The target is decaprenylphosphoryl-2-keto-beta-D-erythro-pentose reductase from Actinomycetes; the sequence shown may be one domain of it.

Target sequence: MKDAFGLPQSLLVLGGTSEIALATARRMIARRTRTVWLAGRPSPALEQAAESLRALGADTRTVAFDALDPESHETVLGKVFAEDDIDMVLFAFGILGDQAHDERDPVRAVQVAQTNYTGAVSAGLVAARALQTQGHGSLVVLSSVAGERARRADFIYGSSKAGLDTFAQGLGDALHGTGVHVMVVRPGYLRDGGPLSTTPEAVATAIELGLRRGSEVVWVPGALRVVMAALRHTPRALFRRLPV

Starting binder sequence, the first parent sequence: HKKKEKLSKEDKEEVRKYMKTVNSIFPNHLQELLEELQRIEEELEDADDDENKSDKKKDDLYEEYEITLSDIAIVAAVWVEIMAFLYKLLKSS

Predicted complex (target, then binder):
Amino acid sequence: MKDAFGLPQSLLVLGGTSEIALATARRMIARRTRTVWLAGRPSPALEQAAESLRALGADTRTVAFDALDPESHETVLGKVFAEDDIDMVLFAFGILGDQAHDERDPVRAVQVAQTNYTGAVSAGLVAARALQTQGHGSLVVLSSVAGERARRADFIYGSSKAGLDTFAQGLGDALHGTGVHVMVVRPGYLRDGGPLSTTPEAVATAIELGLRRGSEVVWVPGALRVVMAALRHTPRALFRRLPV
Amino acid sequence: HKKKEKLSKEDKEEVRKYMKTVNSIFPNHLQELLEELQRIEEELEDADDDENKSDKKKDDLYEEYEITLSDIAIVAAVWVEIMAFLYKLLKSS
């Protein structure tokens, strides 16, 4: 059950080794979160992530989850929701790919879309139904600015995130009035430098603020909203000349 | 291959039209952020008046204030950079 300020006491992370997800979990544990489920492919990194959250005092559990295995999603997530009342599900799994390589390797390019988009469609519908049955909870989806306007440098990754983003917004509309909140988070890139880049900690802060406000869309940094609005209005001929 | 081609008359007109769009969007957003900053300042004053129950709320409001200031700085800087770039495009043709 979420607390009076809209913050979760229980958290399910899909993509349990994500830097953003772990920064979010740490921040939520510092607030009110007592229980964390980390879902991902079994690995030493997943167990190390779980141990780091346990060191902060959270009851942290791991569960095997694979975005590329949609047939397993009902069973895997069903076990989690049968054991706990989940206040927040964080969709943090995904792969960036390698645009130059993937353009020459369609099988690799398709894997980017399957991981970032179609896997999230499957797990998103399963989680959404479970949250509806509970009658409450937040579905938080890590999107990207890469999906907001097609770019030559990353359109394979960007297209997968645009698909994810559209799906999440449509799901939020479908769940409106059910007690289930859907929030799309659009972070900038996690590289050093630049006023439009971001960090896992800044994204975690923005997620907390979004939960308190009941936001449906969150930009990180917030300035990206106006920057991307400007870029979306750019004629294609001019856009090809921009240094982006 | 070549980084710059001369702009056609149609391209120059598109750049000028886009400059007008940028100069509409960015100041409106800055005004929203300034109003948000004022809202946070008013809430900080209310939290001071309701002392003892508000220390954690004040910490959250200070964090929100710093984020809003950072957004203002970024929006202003990016606005200047975009306009400088667009001006160079018109000037170089």

Nothing here was measured in the laboratory: the structures and the effects on binding are all computational predictions.

## Glutamate 64 to asparagine

What happens when glutamate 64, in the binder's second helix, is mutated to asparagine? Predicted affinity decreases, so the parent sequence stays as it is. In the parent, Glu64 forms a salt bridge with the target's Arg213. Asn64 still reaches that arginine, but only through a hydrogen bond. The binder's Ile74 also loses its contact with the target's Pro195. A likely reason for the drop is the lost negative charge, since a neutral side chain cannot pair with arginine's positive charge in the same way.

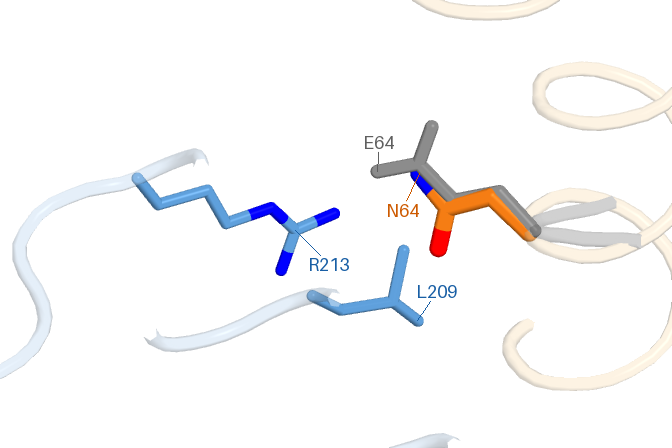
Glutamate 64 to asparagine, with the old side chain in gray, the new one in orange and the target's Leu209 and Arg213 in blue. These views use one predicted model apiece and draw its polar contacts as dashes; a bond that most other predictions lack is treated as absent in the text.

## Phenylalanine 26 to methionine, glutamate 63 to leucine, glutamate 64 to glutamine

Can the binder take three mutations at once: phenylalanine 26 to methionine in helix 1, with glutamate 63 to leucine and glutamate 64 to glutamine in helix 2? Predicted affinity decreases sharply, and the parent sequence is kept. Met26 still touches the target's Val226, as Phe26 does. Leu63 keeps its contact with the target's Thr205 but gives up a salt bridge with Arg27, while Gln64 trades its salt bridge with Arg213 for contact with Leu209. Two acidic partners for target arginines are therefore gone, which probably hurts, though this mutant cannot show how much each mutation contributes.

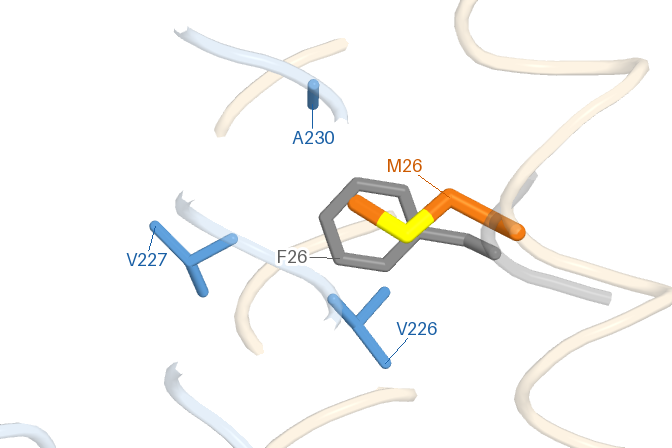
Phenylalanine 26 to methionine, shown with the target's Val226, Val227 and Ala230.

## Glutamate 5 to aspartate

Does it matter if glutamate 5, in the loop before the binder's first helix, becomes aspartate? Predicted affinity is essentially unchanged, and the parent sequence carries on. In the parent, the backbone of Glu5 makes a hydrogen bond to the target's Arg241; in the mutant, Asp5 only grazes that arginine. The binder's Glu14 also loses its contact with the target's Pro235. Both side chains carry the same negative charge, and the result suggests that the hydrogen bond adds little here.

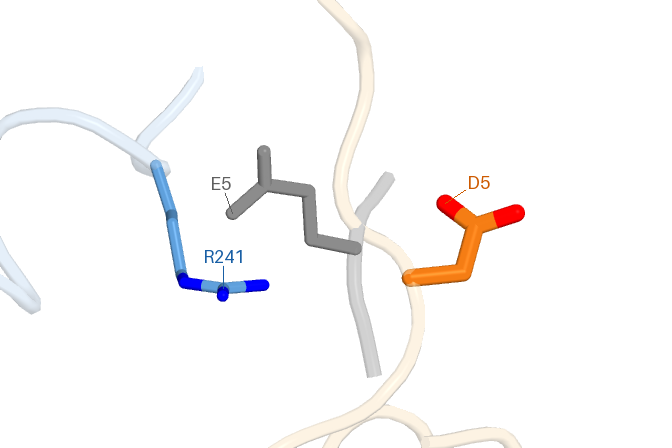
Glutamate 5 to aspartate, shown near the target's Arg241.

## Isoleucine 25 to leucine

How does the interface respond when isoleucine 25, in helix 1, is mutated to leucine? Predicted affinity increases, and this mutant becomes the new parent sequence. Ile25 rests against the target's Val226. Leu25 instead settles on Ala229 and Ala230, further along the target's helical surface. The two side chains are equally greasy and differ only in shape, so the gain may come from leucine's better fit against these small alanines.

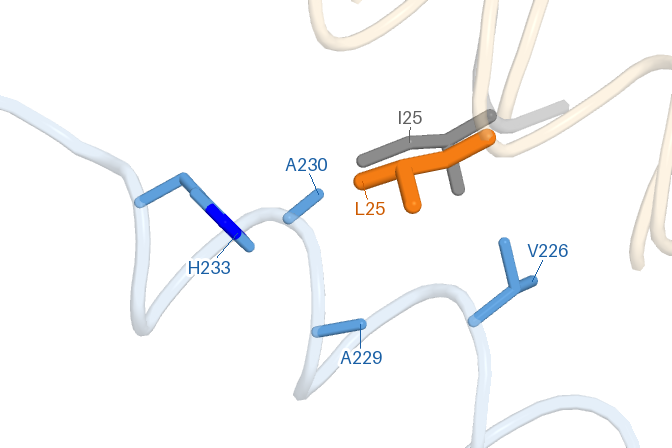
Isoleucine 25 to leucine, shown with the target's Val226, Ala229, Ala230 and His233.

## Aspartate 60 to phenylalanine

What if aspartate 60, a charged residue in helix 2, is replaced by phenylalanine? Predicted affinity stays about level, and the parent sequence is retained. Asp60 has salt bridges with the target's Arg31 and Arg212, but it also sits near Glu208, whose like charge repels it. Phe60 gives up both salt bridges and lies against Glu208, Leu209 and Arg212. The backbone hydrogen bond from the binder's Glu5 to Arg241 disappears too. Plausibly, the new aromatic contact makes up for the lost charge pairing.

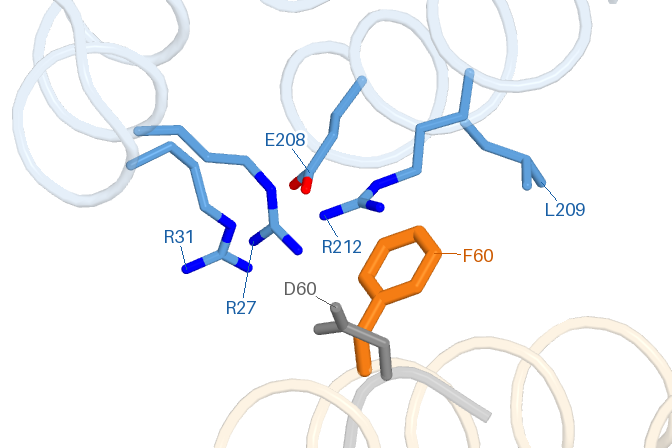
Aspartate 60 to phenylalanine, shown with the target's Arg27, Arg31, Glu208, Leu209 and Arg212.

## Asparagine 28 to alanine

Does asparagine 28, in helix 1, do anything that alanine cannot? Seemingly not: predicted affinity hardly moves, and the parent sequence remains in place. Neither Asn28 nor Ala28 keeps a lasting contact with the target, and no other contact changes. With the side chain facing no partner, a small effect is what one would expect.

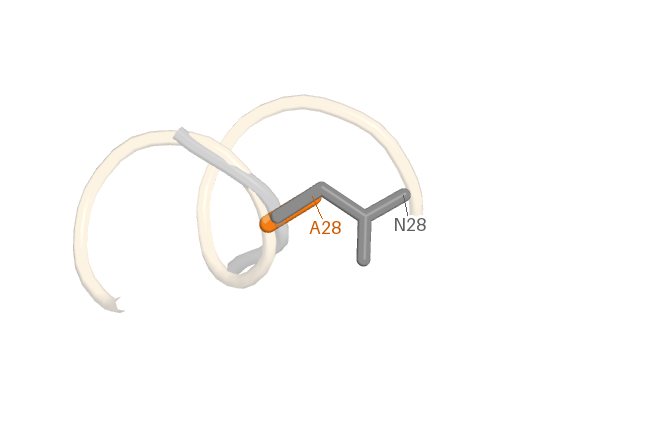
Asparagine 28 to alanine, with no target residue close enough to be drawn.

## Phenylalanine 26 to methionine

What does the mutation of phenylalanine 26 to methionine do when it is made alone? Predicted affinity falls by a large margin, so the parent sequence holds. In the current parent, Phe26 lies against both Val226 and Val227 of the target, whereas Met26 touches only Val226. Nearby, the binder's His29 loses its contact with Arg225, while Ile74 gains one with Pro221. The likely cost is the broad aromatic ring, which covers more of this greasy patch than methionine's slim chain. This single mutant shows that the change at position 26 is harmful by itself in the model.

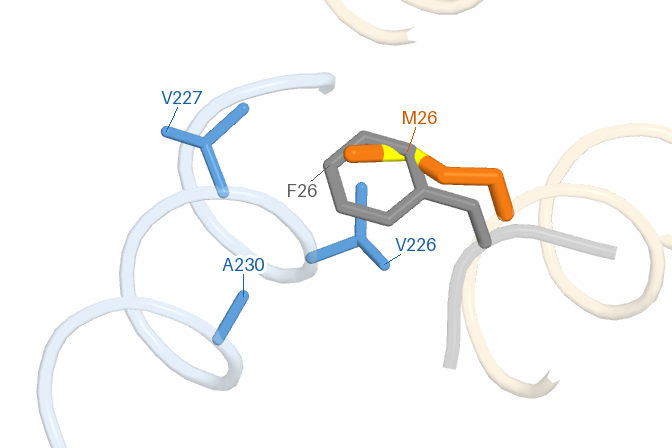
Phenylalanine 26 to methionine in the current parent, shown with the target's Val226, Val227 and Ala230.

## Glutamate 10 to lysine, valine 75 to alanine, valine 80 to proline

How does the binder fare with glutamate 10 to lysine in helix 1, plus valine 75 to alanine and valine 80 to proline in helix 2? Predicted affinity decreases strongly, and the parent sequence is unchanged. Positions 10 and 80 stay clear of the target before and after. Val75 sits on the target's Ala223 and Val226, but Ala75 just brushes Ala223. Elsewhere, Tyr18 and Thr21 lose contact with His233, and Phe26 loses Val227, despite new contacts from Asp60, Ile74 and Val78. Proline commonly disrupts helices, so Pro80 is a reasonable suspect, but the three mutations are not separated.

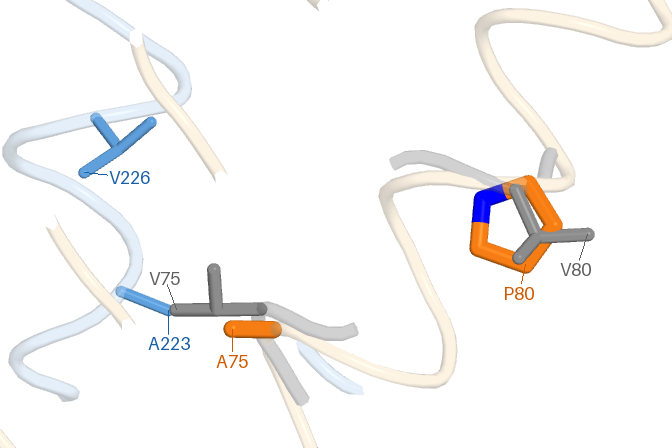
Valine 75 to alanine and valine 80 to proline, shown with the target's Ala223 and Val226.

## Lysine 6 to proline

Is lysine 6, in the binder's opening loop, open to a mutation to proline? Predicted affinity is nearly the same, and the parent sequence stays. Both Lys6 and Pro6 make only slight contact with the target's Arg241. Lysine shares arginine's positive charge, so removing it gives up no attraction, which fits the flat result.

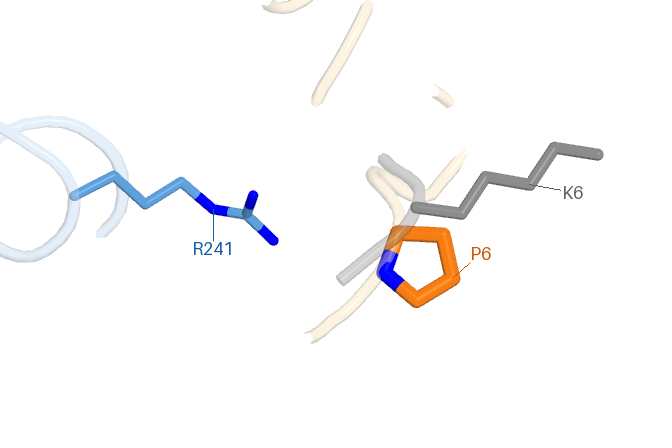
Lysine 6 to proline, shown near the target's Arg241.

## Glutamate 14 to aspartate, tyrosine 18 to phenylalanine, glutamate 64 to aspartate

What follows from glutamate 14 to aspartate and tyrosine 18 to phenylalanine in helix 1, together with glutamate 64 to aspartate in helix 2? Predicted affinity decreases, and the parent sequence is kept. Asp14 still touches the target's Pro235, and Asp64 keeps the salt bridge with Arg213 but loses contact with Leu209. The clearest change is at position 18. Tyr18 hydrogen-bonds to Thr234 and to the backbone of Ala230; Phe18 has no hydroxyl group, so both bonds vanish, along with contacts to His233 and Pro235. A new salt bridge between the binder's Asp11 and Arg241 does not rescue the mutant. The missing hydroxyl probably contributes, but the blame cannot be assigned to one mutation.

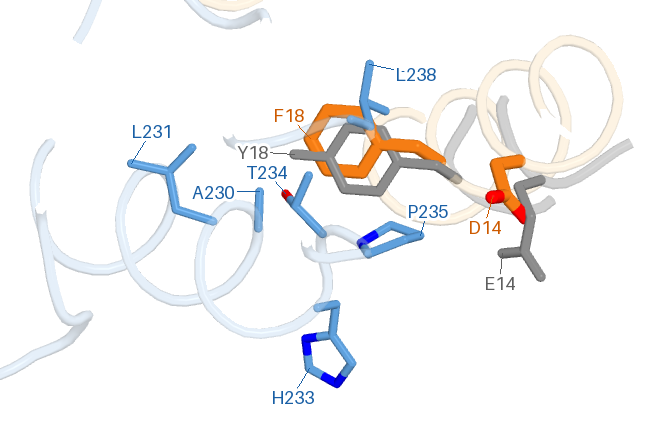
Tyrosine 18 to phenylalanine and glutamate 14 to aspartate, shown with the target's Ala230, Leu231, His233, Thr234, Pro235 and Leu238.

## Histidine 29 to phenylalanine

Would phenylalanine serve in place of histidine 29, in helix 1? Predicted affinity increases, and the mutant is the new parent sequence. His29 hydrogen-bonds to the target's Arg225 and touches Val226. Phe29 drops the hydrogen bond but spreads over Gly222, Ala223, Arg225 and Val226. The gain comes even though Glu5 loses its backbone hydrogen bond to Arg241 and Val15 its contact with Leu238. A larger, less polar ring seems to suit this mostly nonpolar patch.

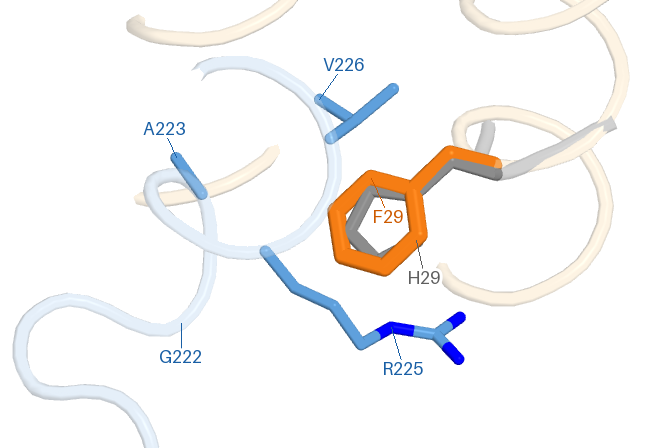
Histidine 29 to phenylalanine, shown with the target's Gly222, Ala223, Arg225 and Val226.

## Aspartate 60 to phenylalanine, in the new parent

Does aspartate 60 to phenylalanine behave differently now that the parent sequence carries Leu25 and Phe29? No: predicted affinity is again about the same, and the parent stays. Asp60 starts with a salt bridge to the target's Arg31 and an unfavorable neighbor in Glu208. Phe60 exchanges these for contacts with Leu209 and Arg212. As before, what is lost in charge pairing appears to be balanced by nonpolar contact.

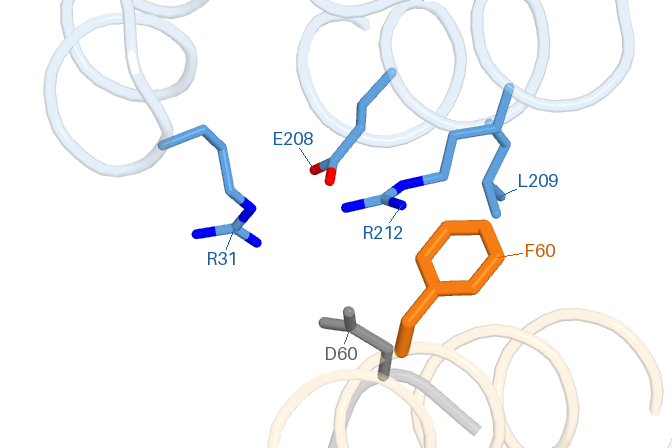
Aspartate 60 to phenylalanine in the new parent, shown with the target's Arg31, Glu208, Leu209 and Arg212.

## Isoleucine 67 to valine, phenylalanine 85 to glutamate, leucine 86 to glutamate

Can helix 2 accept isoleucine 67 to valine, phenylalanine 85 to glutamate and leucine 86 to glutamate? Predicted affinity decreases, and the parent sequence is retained. Phe85 touches the target's Leu242, a contact that Glu85 loses entirely. Glu86 still lies against Leu238, as Leu86 does, and Val67 keeps only a faint touch on Thr205. The binder's Tyr18 also loses its hydrogen bond to the backbone of Ala230. Placing charged side chains beside leucines is probably unfavorable, though the three mutations are not tested apart.

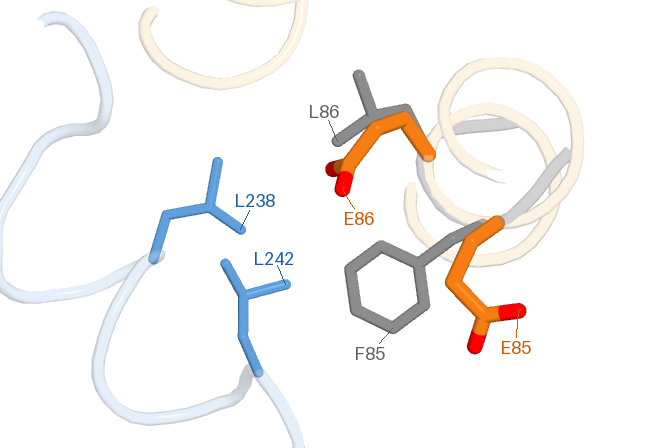
Phenylalanine 85 to glutamate and leucine 86 to glutamate, shown with the target's Leu238 and Leu242.

## Leucine 25 to isoleucine, glutamate 63 to arginine, glutamate 64 to aspartate

What if leucine 25 goes back to isoleucine while glutamate 63 becomes arginine and glutamate 64 becomes aspartate? Predicted affinity drops greatly, leaving the parent sequence in place. Ile25 touches the target's Val226 and Ala229 but no longer Ala230. Arg63 gains a salt bridge with Glu208, yet it replaces the one between Glu63 and Arg27 and now sits near two like charges, Arg27 and Arg31. Asp64 loses its salt bridges with Arg212 and Arg213. Repulsion between arginines is a likely part of the loss, but the shares of the three mutations remain unknown.

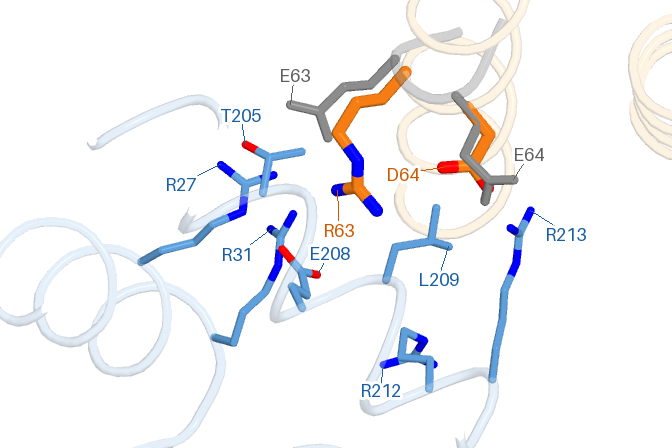
Glutamate 63 to arginine and glutamate 64 to aspartate, shown with the target's Arg27, Arg31, Thr205, Glu208, Leu209, Arg212 and Arg213.

## Threonine 21 to isoleucine, isoleucine 40 to leucine, valine 75 to alanine

How do threonine 21 to isoleucine and isoleucine 40 to leucine, both in helix 1, combine with valine 75 to alanine in helix 2? Predicted affinity increases, and this mutant becomes the parent sequence. Ile21 stays against the target's His233, as Thr21 does, and position 40 is away from the target throughout. Ala75 has just a light touch on Ala223 and Val226, where Val75 sits firmly. Val15 gains contact with Leu238 and Lys56 with Arg31, while Phe29 loses Gly222. The contacts do not settle which mutation helps.

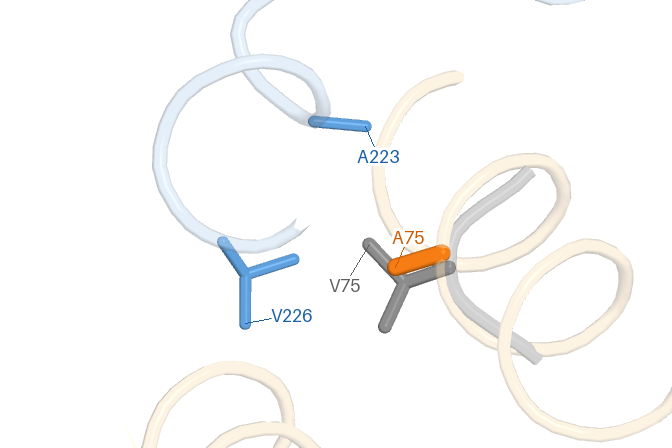
Valine 75 to alanine, shown with the target's Ala223 and Val226.

## Isoleucine 67 to glutamine

Is a polar side chain acceptable at position 67, in helix 2, when isoleucine is mutated to glutamine? Predicted affinity decreases, and the parent sequence stands. Ile67 makes only light contact with the target's Thr205 and Leu209; Gln67 makes none that lasts. Val15 also loses its contact with Leu238. Glutamine's polarity may suit this edge of the interface poorly, although the contacts at stake are small.

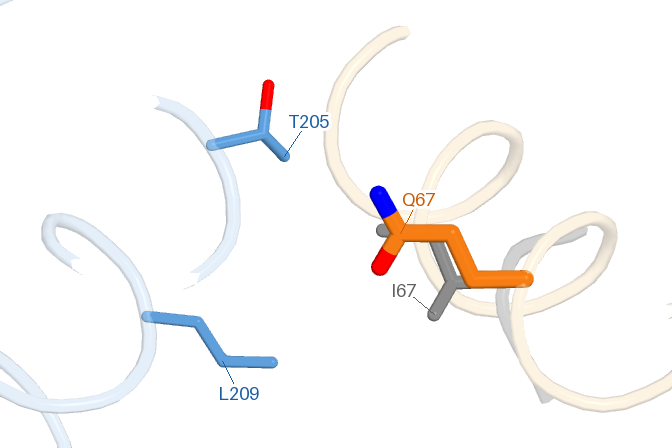
Isoleucine 67 to glutamine, shown with the target's Thr205 and Leu209.

## The final sequence

Which sequence is best overall? It is the parent that carries Ile21, Leu25, Phe29, Leu40 and Ala75, and its predicted affinity is far higher than that of the starting sequence.

Final binder sequence: HKKKEKLSKEDKEEVRKYMKIVNSLFPNFLQELLEELQRLEEELEDADDDENKSDKKKDDLYEEYEITLSDIAIAAAVWVEIMAFLYKLLKSS

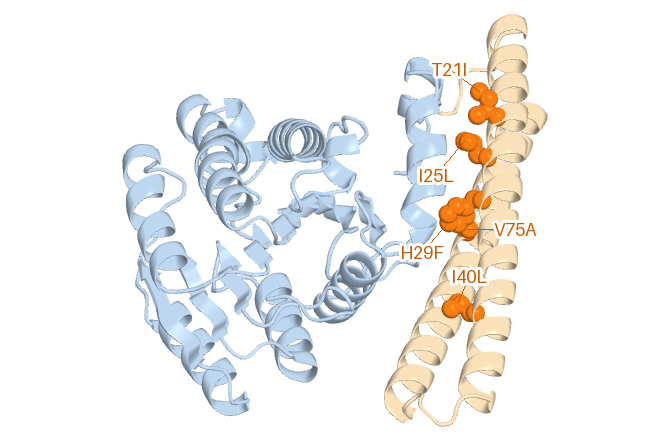
The whole final complex, with the target in pale blue, the binder in pale orange and the side chains that differ from the start as orange spheres.

## What the target wants

What does this target seem to want from a binder? Along helix 1, the predictions favor nonpolar side chains facing the target's Val226 to Ala230 stretch: phenylalanine at 26, leucine at 25 and phenylalanine at 29. Methionine at 26 is best avoided. Tyrosine at 18 looks worth keeping for its hydrogen bonds, though phenylalanine was tried there only alongside other mutations.

On helix 2, the predictions favor glutamate at 64, facing Arg213; asparagine alone is worse there. Glutamate at 63, facing Arg27, also looks sensible, but leucine and arginine were tested only in combinations. Nonpolar residues appear to suit 67, 85 and 86, with firm support only against glutamine at 67.

Some positions are forgiving: 5, 6, 28 and 60 all accept the mutations tried. Alanine at 75 appears in both a much weaker mutant and an improved one, so its own effect is unclear. The broad advice is to match acids to the target's arginines, cover its greasy patches with nonpolar side chains, and avoid placing positive charge near Arg27 and Arg31.